The binder, a nanobody, covered a largely helical surface of Cmr5, a CRISPR type III-B/RAMP module-associated protein from Kyrpidia. Segments near the two ends of the target chain formed this surface, which combined a patch of aromatic and aliphatic side chains with a run of charged ones.

Target sequence: MQTRQQQWARDVYEKIDRVEKRSREEQKDYGRICVSFPALLHASGLCQAVAFCQAKGSAPGREHFIQFLNDLADTVGVDHSWTVAREADLVQYMRLTQRVMQAATWYKRYAEAILKVQPGED

Starting nanobody sequence: QVQLVESGGGLAKPGGSLRLSCVATGTIISSFKAGWYRQAPGKDRELVAEINEEGSTNYADSVKGRFTISRDDAKNAVYLQMSDLKSEDTAVYYCNIRRLPFSGNYPLLLSYWGQGTRVTVSS

Predicted structure:
């Protein structure tokens, strides 16, 4: 019955599978964001969680933050700018936040299972 | 119950060859991506080679040109031909099969590992 969940699980699996082909250091960097993002989203809300990753990803050697945001945006069907997180009205913002949390849970799940990144590895 | 049994490891000299085998029981591997991973003492497990359901392969840079992964779905087996072995190839080698089934409302990743087979390359 859950066609969206199946599509997102497939999409996230393919993205995590591509990350597994990179260096172990890159896998750990990307995986740590995957594992930690649901808690960041829950604690800070969507707009601040995205802004945090955008700020971190502006530094050299931290491109994996932007890569994760781009992948997540592709999964939930928003532009890579994430402008919608700042400009949506309250109802649309809350709906987007719920969709993003659901997708981010697949990223965490597969980062743990495939990349072998454990919770609490910051 | 799904089991993967690796064999073919052992002692080799630099420049030598080994052929690893992984035979699955309890499932049919034709719908799985298969892979070989290795873990040297004190290091993280790393992907060595993989082969998807359609036969497309991917290799770690450190083994490209020296190792060849293959599958025989009729024998329910995956192989790693290792040539031009180097001391850096010393590790325990693990077979993995995985696929993303869709079951119920929440798709679950199926992933199975073998017990490992030791490869030692020493002069």
């Amino acid at each position: 019955m859950q066609t969206r969940q199946q599509q997102w699980a497939r999409d996230v699996y393919e993205k995590i599978d591509r990350v597994e082909k990179r260096s172990r250091e890159e896998q750990k960097d990307y995986g740590r964001i995957c594992v930690s993002f649901p808690a960041l989203l829950h604690a800070s809300g969507l707009c601040q969680a995205v802004a945090f990753c955008q700020a971190k990803g502006s530094a050299p050697g931290r491109e994996h933050f932007i890569q994760f945001l781009n992948d997540l945006a592709d999964t939930v069907g928003v532009d890579h700018s994430w402008t919608v997180a700042r400009e949506a009205d309250l109802v649309q913002y809350m709906r987007l936040t719920q969709r993003v949390m659901q997708a981010a849970t697949w990223y965490k799940r597969y980062a743990e299972a495939i990349l072998k990144v454990q919770p609490g590895e910051d | 119950q799904v089991q993967l049994v690796e064999s073919g490891g052992g002692l080799a000299k630099p420049g030598g060859s080994l052929r690893l085998s992984c035979v699955a029981t309890g499932t049919i591997i034709s719908s799985f991506k298969a892979g070989w991973y290795r873990q040297a003492p004190g290091k993280d497990r790393e992907l060595v080679a993989e082969i998807n359901e359609e036969g497309s392969t991917n290799y770690a840079d450190s083994v490209k040109g020296r190792f060849t992964i293959s599958r025989d779905d009729a024998k329910n087996a995956v192989y790693l031909q290792m040539s031009d072995l180097k001391s850096e190839d010393t590790a325990v080698y693990y077979c993995n099969i995985r696929r993303l089934p869709f079951s119920g409302n929440y798709p679950l990743l199926l992933s199975y590992w073998g017990q490992g087979t030791r490869v030692t390359v020493s002069s």

Every structure and every effect on binding came from a model that predicts complexes and rates their interfaces, and none was measured. Residues were numbered sequentially along each chain, without an antibody numbering scheme.

In the starting design, the binder's CDR3 loop lay across target residues including Q6, R10, Y13, Y110 and I114, while CDR1, CDR2 and framework side chains met the target's D17, E20, K21, R24 and K28. Each step mutated the running best and was compared with it.

The first step, N58Y in CDR2, strengthened predicted binding. The asparagine had rested against target K21, and the tyrosine kept that contact while adding a hydrogen bond to the K21 backbone. Its longer reach probably allowed it to lie along the lysine and engage the main chain at once. The variant became the running best.

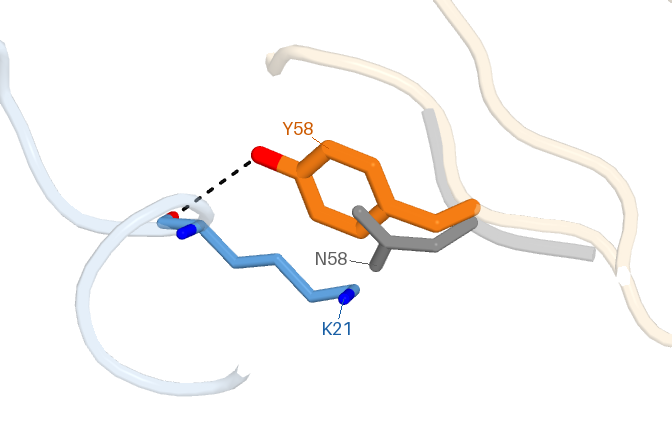
N58Y beside target K21, with the old side chain in gray, the new one in orange and the target residue in blue. Here and below, any dashes link polar atoms that lie close in one sampled model; a bond that most other predictions lack is treated as absent in the text.

L100K, in CDR3, left predicted binding about the same. Lysine lay against target Y13 as leucine had, plausibly through the hydrocarbon part of its side chain. Elsewhere, binder L47 gained contact with target K21, and binder P101 met target A9 and formed a backbone hydrogen bond to target R10, while binder P107 lost A9. These shifts brought no net advantage, and L100 was retained.

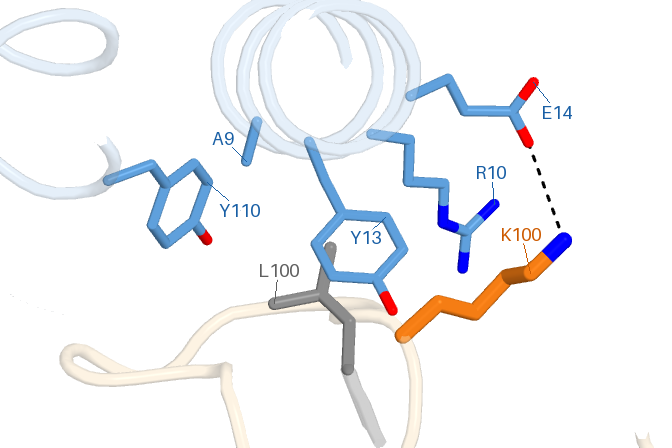
L100K with target A9, R10, Y13, E14 and Y110.

The predicted effect of Y106W, also in the binder's CDR3, was neutral. Both tyrosine and tryptophan only grazed target R109, so the larger ring apparently found no additional surface to cover. The mutation was not carried forward.

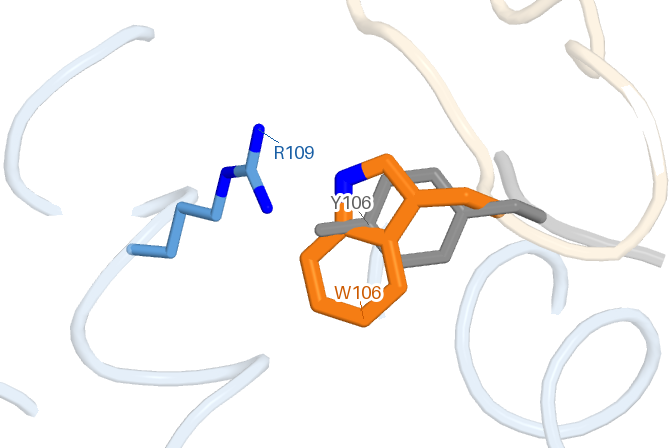
Binder mutation Y106W near target R109.

With E50Y in CDR2, the nanobody was far less likely to bind, by the model. The glutamate had formed a salt bridge with target K21, although it also sat near the like charges of target D17 and E20. The variant could not be placed reliably on the target, leaving the tyrosine's contacts unknown. The salt bridge may have outweighed the repulsion, or the ring may have been too bulky for this charged cluster. E50 was kept.

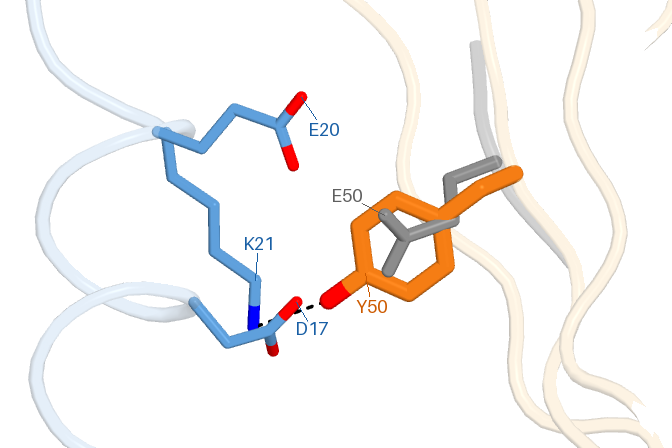
E50Y with target D17, E20 and K21.

R98G, in CDR3, had a strongly negative predicted effect. The arginine had spanned both kinds of target surface, lying against Y13 and I114 and pairing its charge with E20. Glycine has no side chain to serve either role, which probably explained why the model found no dependable arrangement for the complex. The running best was unchanged.

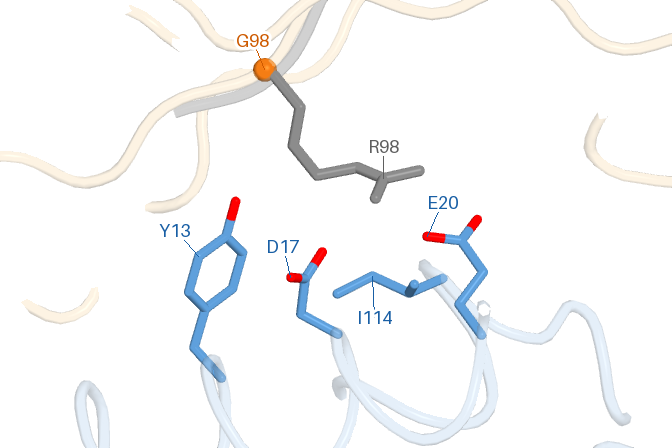
R98G overlaid on the earlier design's pose, with target Y13, D17, E20 and I114.

At the same position, R98Y made predicted binding much weaker, and the binding geometry was again uncertain. Tyrosine could in principle have supplied packing against target Y13 and I114, but it offered no positive charge for E20. Together with the glycine result, this suggested that bulk alone could not replace the charge and flexible reach of arginine. R98 stayed.

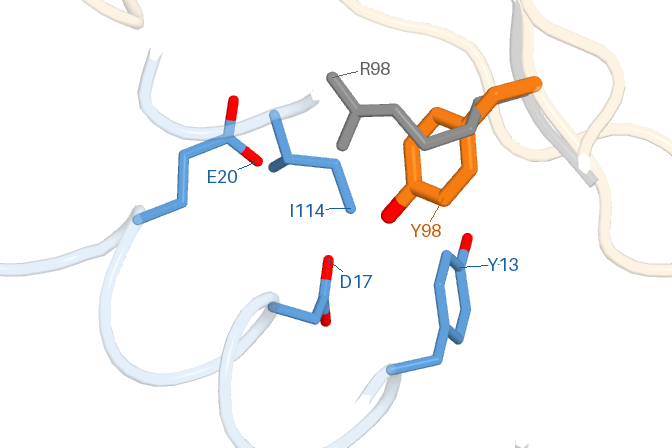
R98Y overlaid on the earlier design's pose, with target Y13, D17, E20 and I114.

The next step, S111D in CDR3, had a positive predicted effect. Serine had made no consistent contact with the target, whereas aspartate brushed target A113 and K116. Attraction between the new carboxylate and that lysine was a possible cause, although no salt bridge appeared and such light contact explained the gain only loosely. The mutation joined N58Y in the running best.

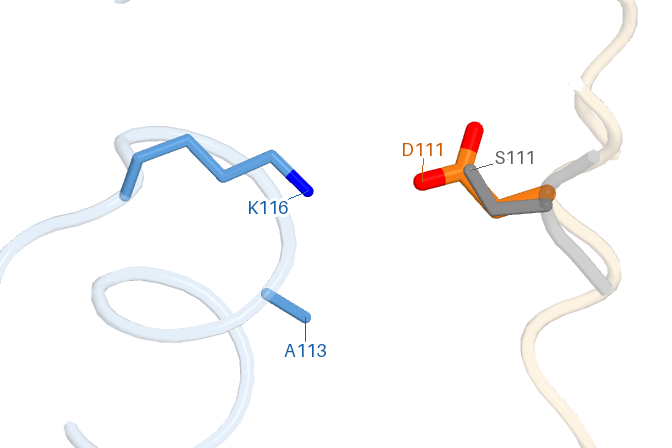
S111D with target A113 and K116.

Predicted binding was essentially unchanged by R99K in CDR3. The exchange preserved the positive charge, and either side chain made only marginal contact with target Y13, so little differed at the interface. The variant was set aside.

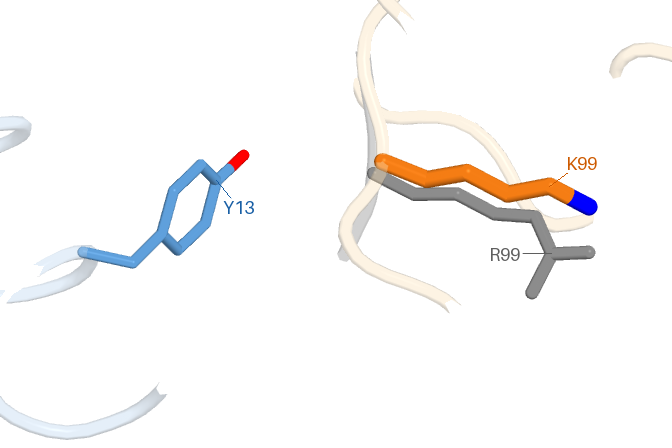
R99K near target Y13.

S31R+R99G+P107V, spanning CDR1 and CDR3, made the nanobody more likely to bind, by the model. Binder position 31 had no lasting target contact before or after, and position 99 still only skimmed target Y13. Valine kept the proline's packing against target A9 and W106 and also reached Q6, while binder F102 gained contact with target Q2. A better-seated CDR3 was one possible reading, but no mutation was tested alone and none could be credited individually. All three were carried forward.

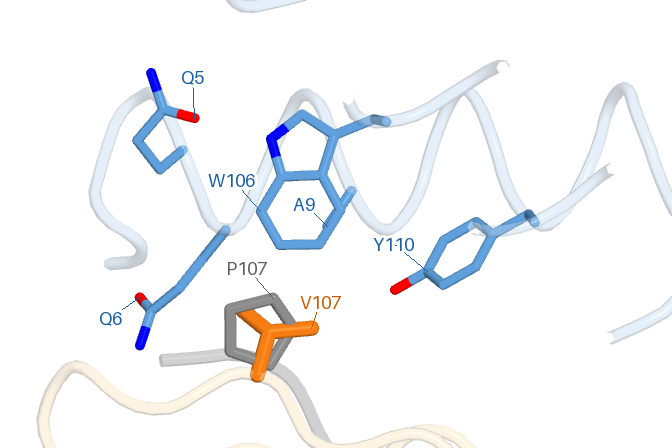
P107V with target Q5, Q6, A9, W106 and Y110.

Y58D, in CDR2, weakened predicted binding. Aspartate still lay against target K21 but lacked the tyrosine's hydrogen bond to its backbone, and it formed no salt bridge despite the opposite charge. Reach and shape therefore seemed to count for more here than charge complementarity. The running best kept Y58.

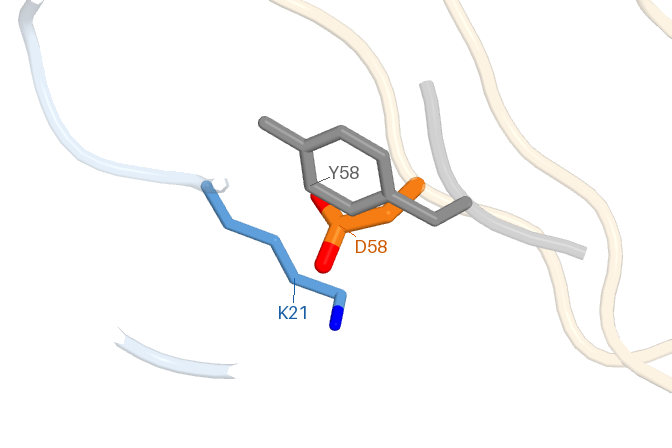
Y58D beside target K21.

For I28D in CDR1, the model predicted no appreciable change in binding. Neither isoleucine nor aspartate engaged the target consistently, which probably explained why so different a side chain was tolerated. The mutation was not adopted.

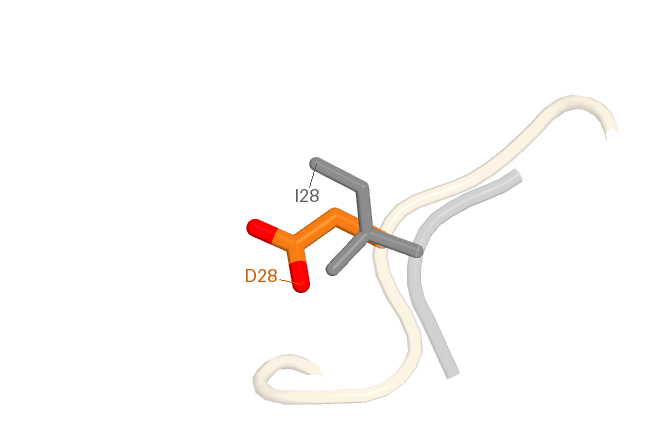
I28D, with no target residue near enough to be drawn.

P101Y, in CDR3, gave stronger predicted binding. The contacts did not explain this: neither residue held a steady contact with the target, and the binder lost both a backbone hydrogen bond from L100 to target R10 and the packing of F102 against target Q2. Removing proline's backbone constraint might have helped the loop indirectly. The variant became the running best.

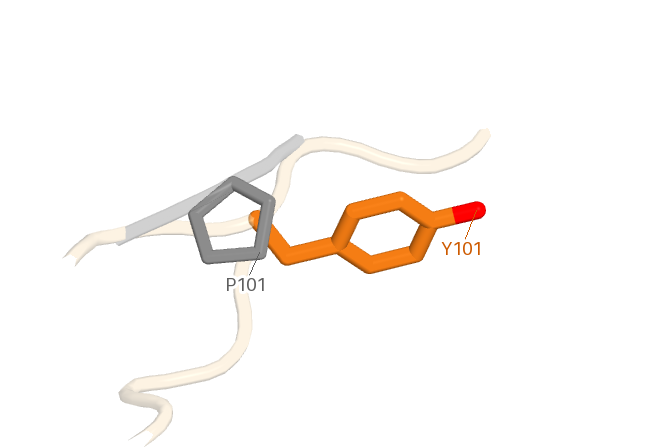
P101Y, with no target residue within drawing range.

The predicted effect of Y58R in CDR2 was strongly negative. Arginine maintained packing against target K21, but gave up the backbone hydrogen bond and brought a positive charge close to the lysine. Asparagine and aspartate had also lacked that bond, so the added repulsion was a plausible reason for the size of this loss. Y58 was again retained.

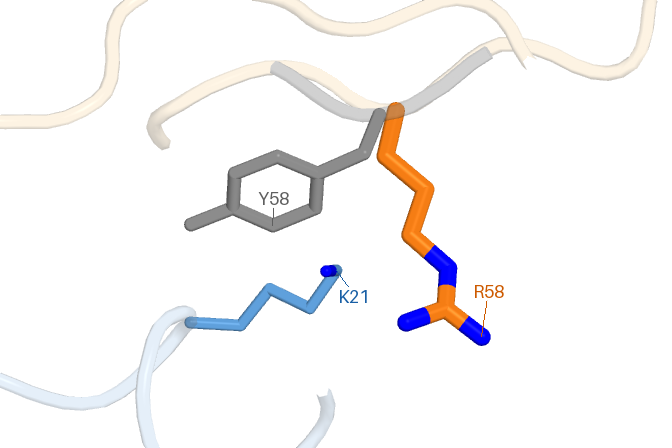
Y58R beside target K21.

After Y106N in the binder's CDR3, the design was about as likely to bind as before, by the model. In the running best, binder Y106 now made a backbone hydrogen bond to target Q6, whereas asparagine made only glancing contact there. Taken with the earlier tryptophan variant, this suggested that the position depended little on side-chain size. The tyrosine remained.

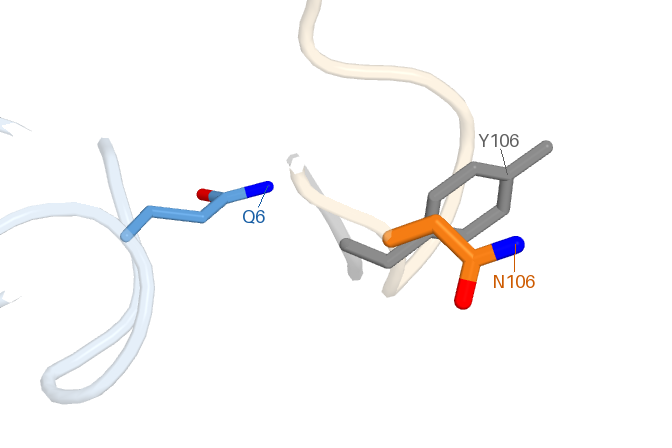
Binder mutation Y106N near target Q6.

L109A, in the binder's CDR3, led to much weaker predicted binding. Leucine had nestled against target Y13, Y110 and I114, of which alanine reached only Y110. Binder L100 picked up contact with target Y110, and binder D44 lost its packing against target R24. The short methyl group most likely left the hydrophobic patch poorly covered, and the mutation was discarded.

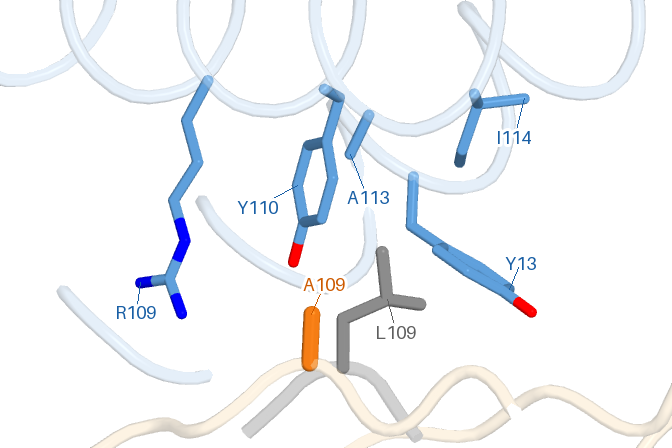
Binder mutation L109A with target Y13, R109, Y110, A113 and I114.

The best design overall carried S31R+N58Y+R99G+P101Y+P107V+S111D. Its predicted binding was much stronger than that of the starting nanobody, and its interface was modelled with confidence.

Final nanobody sequence: QVQLVESGGGLAKPGGSLRLSCVATGTIISRFKAGWYRQAPGKDRELVAEINEEGSTYYADSVKGRFTISRDDAKNAVYLQMSDLKSEDTAVYYCNIRGLYFSGNYVLLLDYWGQGTRVTVSS

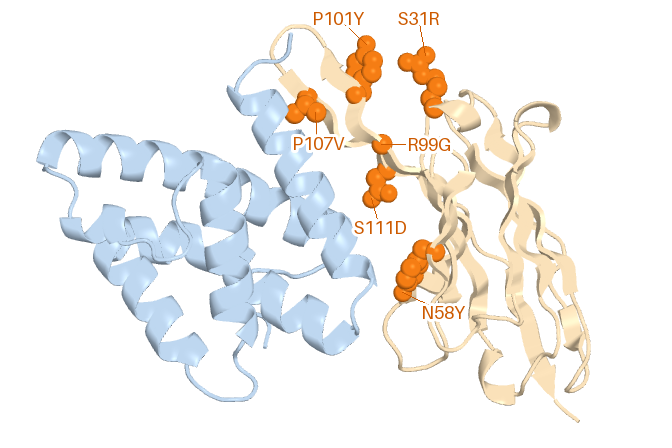
The whole final complex, with the target in pale blue, the binder in pale orange and the side chains that differ from the start as orange spheres.

Taken together, the predictions favored a binder that served both the hydrophobic and the charged parts of this surface. In CDR3, that meant a sizeable hydrophobic side chain, leucine, at binder position 109 against target Y13, Y110 and I114, and an arginine at 98 that combined packing with a salt bridge to target E20. Around target K21, the model preferred glutamate at binder position 50 to pair with the charge and tyrosine at 58 to reach the backbone. Binder K33, Y37 and D44 supplied further polar contacts and F102 further packing, although none was tested by mutation.

Aspartate at binder position 111, tyrosine at 101 and the combination S31R+R99G+P107V were also favored, for less certain reasons, while positions 28, 99, 100 and 106 tolerated the substitutions tried. The predictions argued against shrinking binder L109, replacing R98 or E50 with the uncharged residues tested, and exchanging Y58 for a charged side chain, above all a positive one beside target K21.